What a minibinder needs to hold on to CheX

The target is the chemotaxis protein CheX from Pseudonocardiaceae, and the binder is a minibinder of 78 residues.

Target sequence: MTEALPVPKQVRDVLSDLLGREVTVNITDPPSADQPVVAVYQHNDTKLAGVIGFTLQLAANTAAATGLVPPGGAEACVEDGELSPLLTDILGEVCNILTGLFNTAGGPHVKFHELHTDAGSVPSDARSHLASLGGRLDLTVDIGGYKGGTLSIVVPLI

Starting binder sequence, the first reference: QEEEEEEEESEEERMEKIRNRFRKQEKKLPEGLSEKDEEELRRIVEEFEGATSVRSAIFALFKFLEFVNRVEWRRQQQ

Every structure and every outcome below is computed, not measured: each effect comes from comparing how a structure prediction model scores the interface with and without the change.

Step 1 tries Glu6Val + Leu65Met. Carrying this pair, the binder is predicted to attach to the target less firmly than the reference. Residue 6 sits in a loop and has no steady contact with the target before or after. Leu65, on helix 3, rests against the target's Ile97, and Met65 reaches Leu18 as well. Elsewhere, though, binder Arg21 loses its contacts with the target's Leu19 and Gly20, and Gln25 loses Asp17. Those losses may outweigh the gain, though the contacts don't show why they occur. The reference stays as it was.

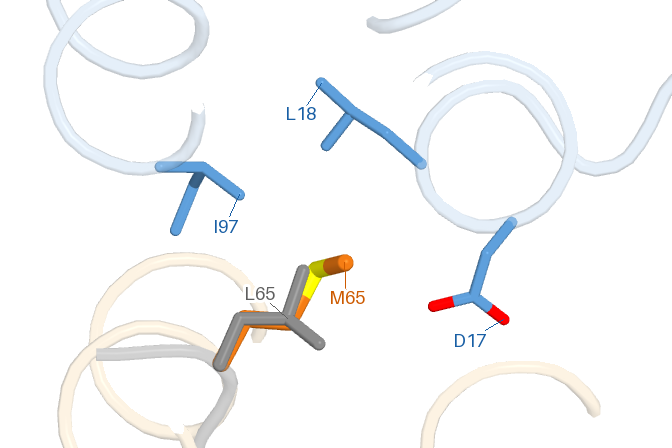
Leu65Met in close-up, old side chain gray and new one orange, with the target's Asp17, Leu18 and Ile97 in blue. These views use one predicted model apiece and draw its polar contacts as dashes; some don't hold up in repeat predictions, and the text doesn't count them.

Step 2 tries Glu66Arg + Gln76Arg, both on helix 3. If the binder is given these two substitutions, it will likely bind the target worse. In the reference, Glu66 only grazes the target's Asn96 and Ile97, while Gln76 lies against Ala105. With both arginines the model no longer places the binder reliably, so there are no new contacts to compare. One possible reason is that a long, charged side chain is a poor match for small, apolar Ala105. The reference is unchanged.

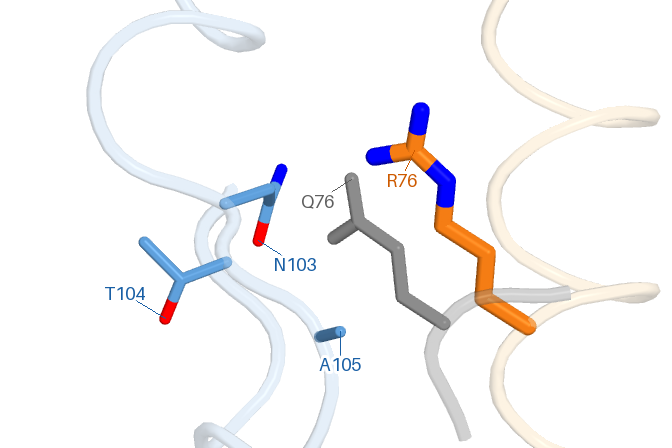
Gln76Arg in close-up, with the target's Asn103, Thr104 and Ala105.

Step 3 tries Arg21Lys + Val54Ile. Once the pair is introduced, the binder becomes, by prediction, a much weaker binder. Arg21, on helix 1, hydrogen-bonds through its side chain to the target's backbone at Leu18, Ala65 and Thr66, and also rests against Leu19 and Gly20. Val54, on helix 3, has only a slight contact with Gly67. The variant has no dependable modelled placement. Lysine keeps the positive charge but has fewer hydrogen-bonding groups than arginine, which may be why the swap costs so much here. Neither substitution is kept.

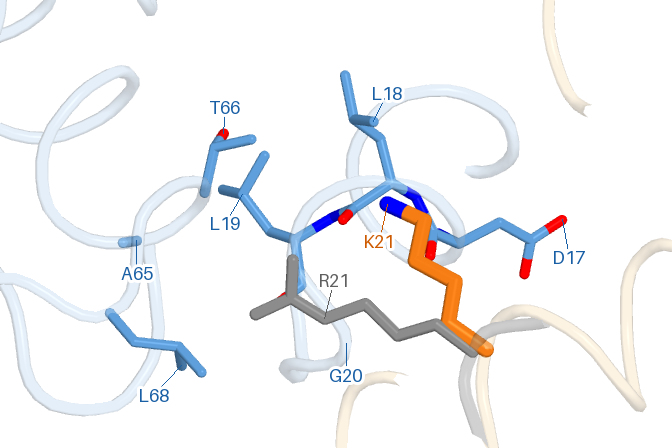
Arg21Lys, with the variant laid onto the earlier design's pose, and the target's Asp17, Leu18, Leu19, Gly20, Ala65, Thr66 and Leu68.

Step 4 tries Lys28Tyr + Ile58Val. Together they make what is likely a far poorer binder than the reference. Lys28, on helix 1, forms a salt bridge with the target's Asp17, and Ile58, on helix 3, sits against Gly67. Again the model gives no reliable placement for the variant. Tyrosine has no positive charge to offer Asp17, which probably matters, while valine is only a little smaller than isoleucine. Still, the pair was tested together, so the blame can't be divided. The reference stands.

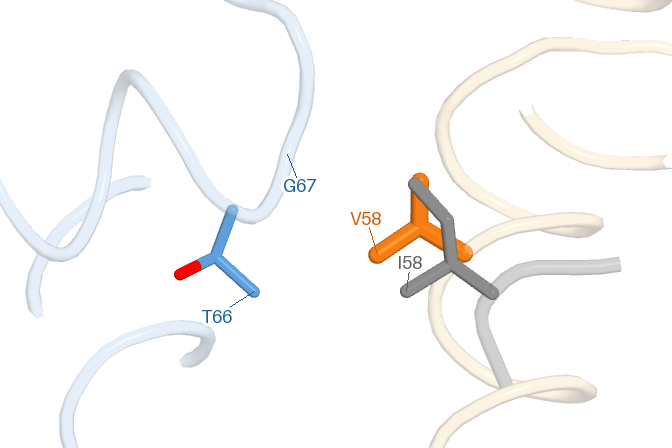
Ile58Val in close-up, with the target's Thr66 and Gly67.

Step 5 tries Lys24Arg + Phe62Leu. With these in place, the binder is expected to attach to the target less firmly. Residue 24, on helix 1, has at most a faint contact with Asp17, which the arginine loses. Phe62, on helix 3, lies against the target's Leu18, Thr66, Glu93, Val94 and Ile97; Leu62 keeps only Thr66, Glu93 and Ile97. Binder Arg55 and Phe59 gain contacts, but Arg21 gives up some of its own, including the hydrogen bond to Thr66. The smaller side chain's reduced contact may contribute. The reference keeps Phe62.

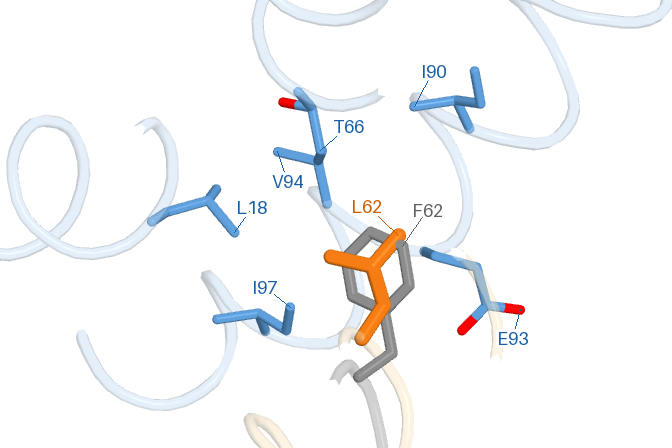
Phe62Leu in close-up, with the target's Leu18, Thr66, Ile90, Glu93, Val94 and Ile97.

Step 6 tries Ile58Ala + Phe62Tyr. Given this pair, the binder will likely bind the target much worse. Both residues are on helix 3: Ile58 rests on Gly67, and Phe62 sits among Leu18, Thr66, Glu93, Val94 and Ile97. The model finds no trustworthy placement for the variant. Alanine removes much of the apolar bulk at 58, and tyrosine brings a polar hydroxyl into a largely apolar spot; either could be to blame. Neither is carried forward.

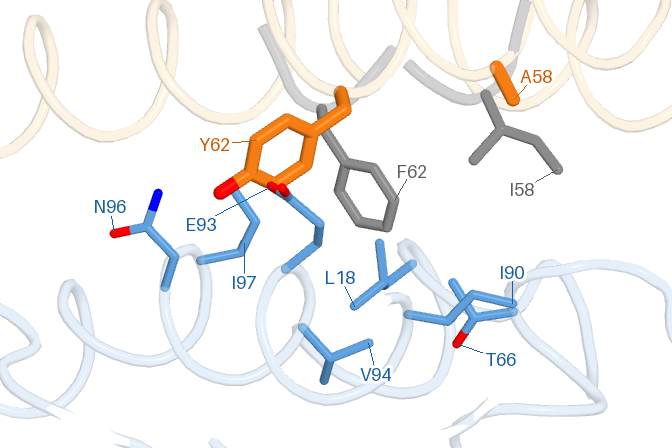
Phe62Tyr and Ile58Ala, with the variant laid onto the earlier design's pose, and the target's Leu18, Thr66, Ile90, Glu93, Val94, Asn96 and Ile97.

Step 7 tries Leu61Tyr + Trp73Tyr. Once both are introduced, the binder becomes, by prediction, a tighter binder. Leu61, on helix 3, has no steady contact with the target, whereas Tyr61 hydrogen-bonds to the backbone of Asp17 and Leu18. Farther along the helix, Trp73 lies against Asn103, Thr104, Gly107, Pro108 and His109. Tyr73 touches only Asn103 and His109, but adds a hydrogen bond to the backbone of Gly107. The tyrosines' polar hydroxyls probably help at both places, though the two were not tested apart. Both are carried forward in the new reference.

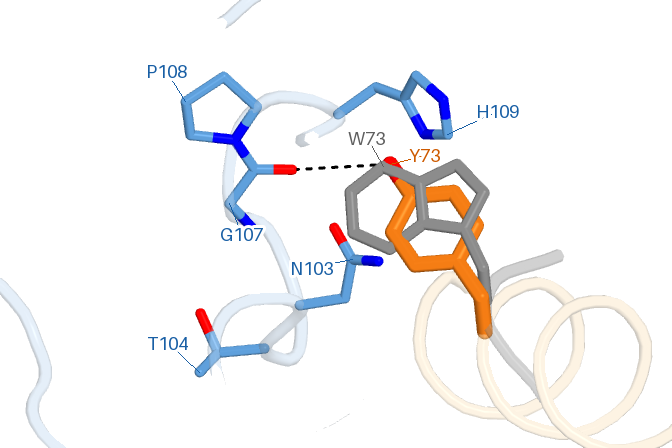
Trp73Tyr in close-up, with the target's Asn103, Thr104, Gly107, Pro108 and His109.

Step 8 tries Phe62Leu + Gln77Asn. In the binder, the pair likely makes for a better design than the reference. Leu62 keeps the contacts with Thr66, Glu93 and Ile97 and gives up Val94. Residue 77, near the end of helix 3, goes from hydrogen-bonding with the backbone of both Thr104 and Gly106 to Gly106 alone. Arg55, Ile58 and Phe59 gain contacts with Leu86, Leu68 and Asp89. Phe62Leu was also in step 5, where the prediction went the other way, but both the partner and the reference were different. The contacts don't settle which of these matters. Leu62 and Asn77 join the reference.

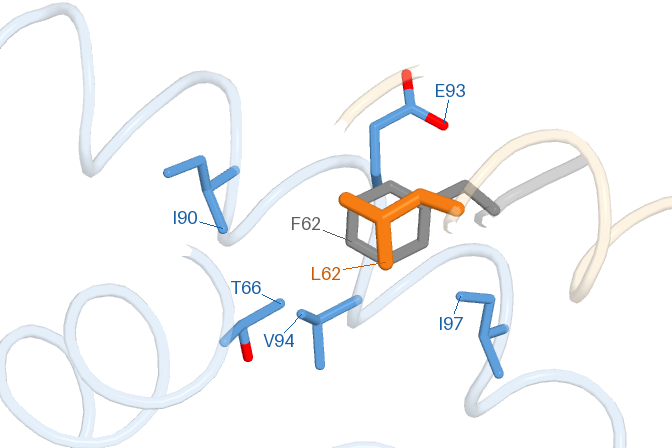
Phe62Leu in close-up, with the target's Thr66, Ile90, Glu93, Val94 and Ile97.

Step 9 tries Lys17Leu + Leu65Met. Carrying them, the binder is predicted to attach with about equal firmness. Residue 17, on helix 1, rests on the target's Leu68 as either lysine or leucine, and residue 65 touches Leu18 and Ile97 as either leucine or methionine. Similar contacts fit a similar result. Neither substitution is adopted.

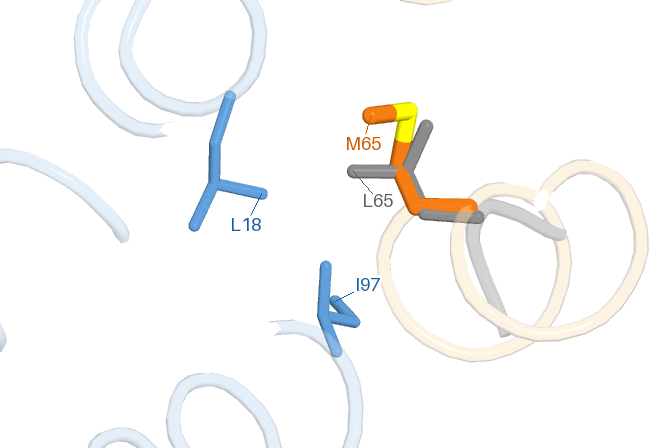
Leu65Met in close-up, with the target's Leu18 and Ile97.

Step 10 tries Tyr61Phe + Glu66Arg. If the binder is given this pair, it will likely bind the target worse. Phe61 loses the hydrogen bond to Leu18's backbone and keeps only faint contact with Asp17 and Leu18. Arg66, by contrast, forms a salt bridge with the target's Glu93 and rests on Asn96. That new charge pairing evidently doesn't rescue the pair in the prediction, and the missing hydroxyl at 61 is a plausible reason. The reference keeps Tyr61 and Glu66.

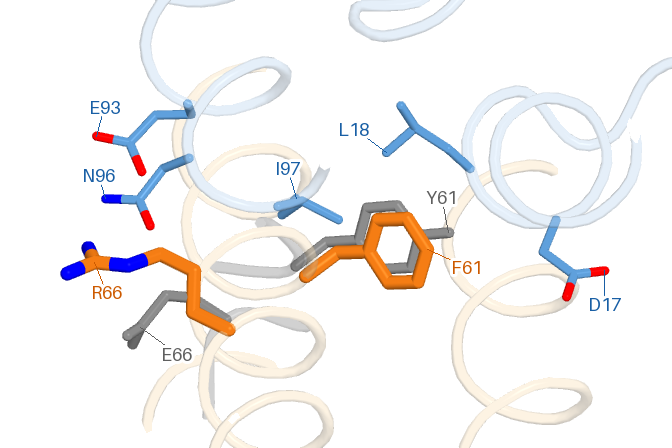
Glu66Arg and Tyr61Phe in close-up, with the target's Asp17, Leu18, Glu93, Asn96 and Ile97.

Step 11 tries Arg55Gln + Leu62Ser. Once they are introduced, the binder becomes a much weaker one, according to the model. Arg55, on helix 3, lies against Leu86, and Gln55 has only slight contact with Leu86 and Asp89. Ser62 gains a hydrogen bond to Glu93 but loses Thr66 and Ile97. Serine is probably too small and polar to replace leucine's apolar contact, although the change at 55 may share the cost. The reference is kept.

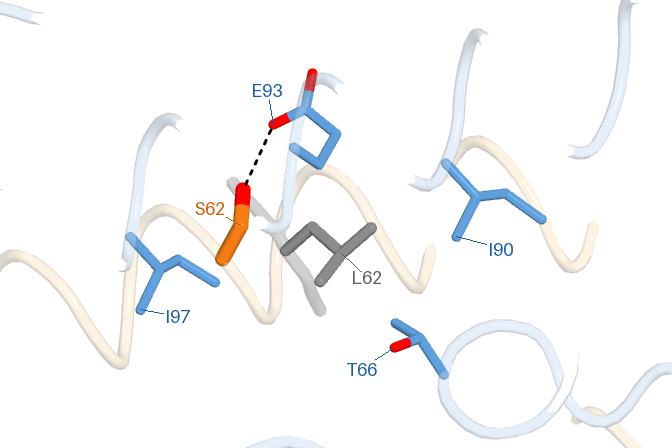
Leu62Ser in close-up, with the target's Thr66, Ile90, Glu93 and Ile97.

Step 12 tries Asn69His + Tyr73Phe. The two together likely give a far poorer binder than the reference. Asn69, on helix 3, hydrogen-bonds to the backbone of Ile97, while His69 manages only light contact with Val14 and Ile97. Phe73 still rests on Asn103 but leaves His109, and nearby Asn77 loses its hydrogen bond to Gly106. The lost polar contacts are a likely cause, but the pair can't be split. Neither change is carried forward.

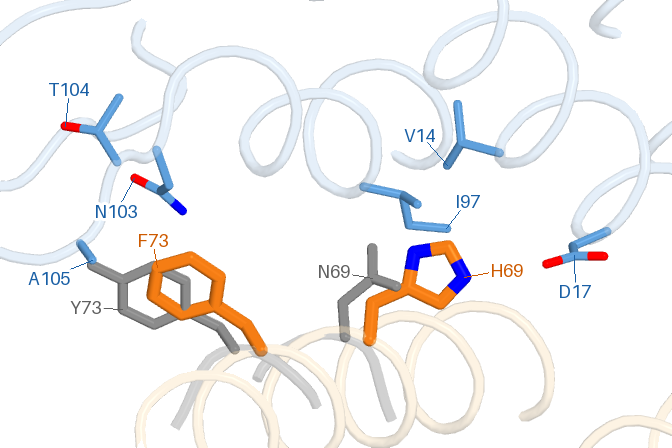
Tyr73Phe and Asn69His, with the old binder laid onto the new pose, and the target's Val14, Asp17, Ile97, Asn103, Thr104 and Ala105.

Step 13 tries Arg21Lys + Leu65Ala. With both, the binder is predicted to attach to the target far less firmly. Arg21 hydrogen-bonds to the backbone of Leu19, Ala65 and Thr66 and rests on Leu19 and Leu68; Lys21 keeps a single hydrogen bond, to Leu18. Ala65 still meets Ile97 but no longer reaches Leu18. As in step 3, lysine seems unable to replace arginine's several hydrogen bonds, though the shortened residue 65 may add to the loss. The reference is unchanged.

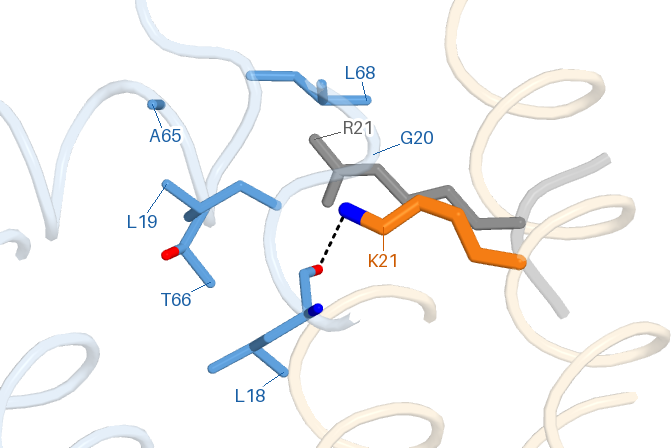
Arg21Lys in close-up, with the target's Leu18, Leu19, Gly20, Ala65, Thr66 and Leu68.

Step 14 tries Ile18Arg + Tyr73Leu. Given these, the binder will likely bind the target much worse. Ile18, on helix 1, lightly touches Leu68, and Arg18 adds hydrogen bonds to the backbone of Gly67 and Leu68. Leu73 retains only a trace of contact with Asn103. The whole pose shifts, and Arg21 loses its hold on Leu19. Losing tyrosine's aromatic ring and hydroxyl at 73 may be part of the reason. The reference keeps Ile18 and Tyr73.

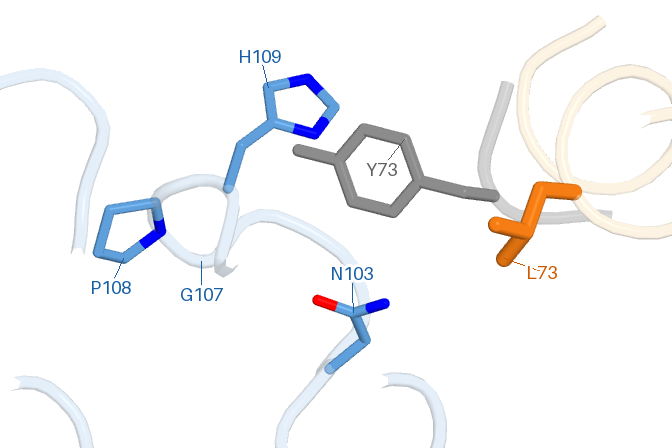
Tyr73Leu in close-up, with the target's Asn103, Gly107, Pro108 and His109.

Step 15 tries Gln25Asn + Gln76Met. Once they are introduced, the binder becomes, by prediction, a tighter one. Asn25, on helix 1, keeps the hydrogen bond to Asp17's backbone that Gln25 makes. At 76, glutamine only skims Asn103, Thr104 and Ala105, whereas methionine settles against Thr104 and Ala105. An apolar side chain probably suits Ala105 better, though the two changes were not separated. Both enter the reference.

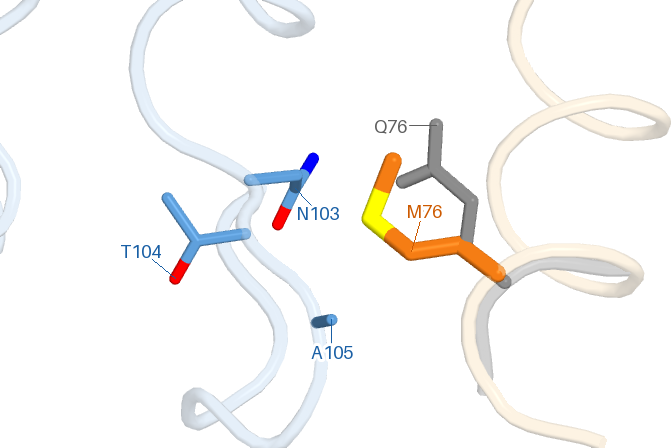
Gln76Met in close-up, with the target's Asn103, Thr104 and Ala105.

Step 16 tries Glu2Asn + Ile18His. In the binder, they likely make for a far poorer design than the reference. Residue 2 is in a loop and has no steady contact either way. His18 still rests on Leu68, as Ile18 does, but Arg21, Arg55 and Phe59 lose contacts with Leu19, Leu86 and Ile90. Histidine is more polar than isoleucine and may suit Leu68 less well, yet the contacts only partly explain so large a drop. The reference stays.

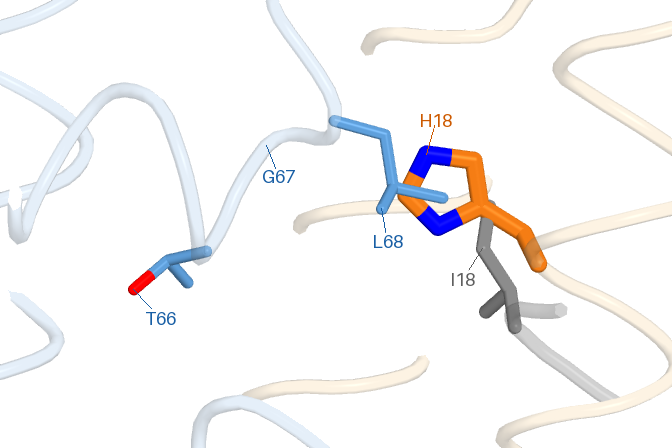
Ile18His in close-up, with the target's Thr66, Gly67 and Leu68.

The best design overall is therefore the reference from step 15, predicted to bind far better than the start. It carries Gln25Asn, Leu61Tyr, Phe62Leu, Trp73Tyr, Gln76Met and Gln77Asn.

Final binder sequence: QEEEEEEEESEEERMEKIRNRFRKNEKKLPEGLSEKDEEELRRIVEEFEGATSVRSAIFAYLKFLEFVNRVEYRRMNQ

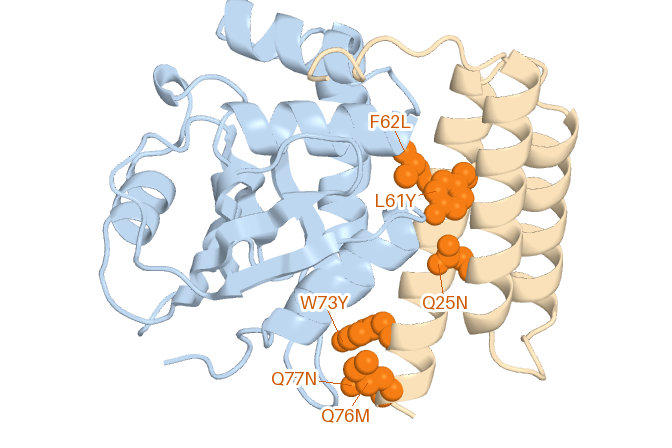
The whole final complex, target pale blue and binder pale orange, with the side chains that differ from the start as orange spheres.

What does this target want from a binder? On helix 1, the predictions favor arginine at 21, where it hydrogen-bonds to several backbone positions; lysine there fared far worse in both pairs that included it. They also favor a positive charge at 28 facing Asp17, a small amide at 25, and isoleucine at 18 against Leu68, where arginine and histidine both came with large losses. Position 17 looks tolerant.

On helix 3, the predictions favor an apolar residue at 62, near Thr66 and Ile97. Leucine is in the best design, but its two trials disagreed, while tyrosine and serine both came in much weaker pairs. Leucine at 65 is a sound choice, methionine offers no clear gain, and alanine is risky. Tyrosine suits 61 and 73, asparagine suits 69 and 77 through backbone hydrogen bonds, and methionine suits 76 beside Ala105. Arginine at 55 can pair with Asp89.

What to avoid is trading away those backbone hydrogen bonds, shrinking the apolar contacts, or assuming that a new charge pairing will make up for either. Since every substitution was tested in a pair, each of these lessons is a lead rather than a proof.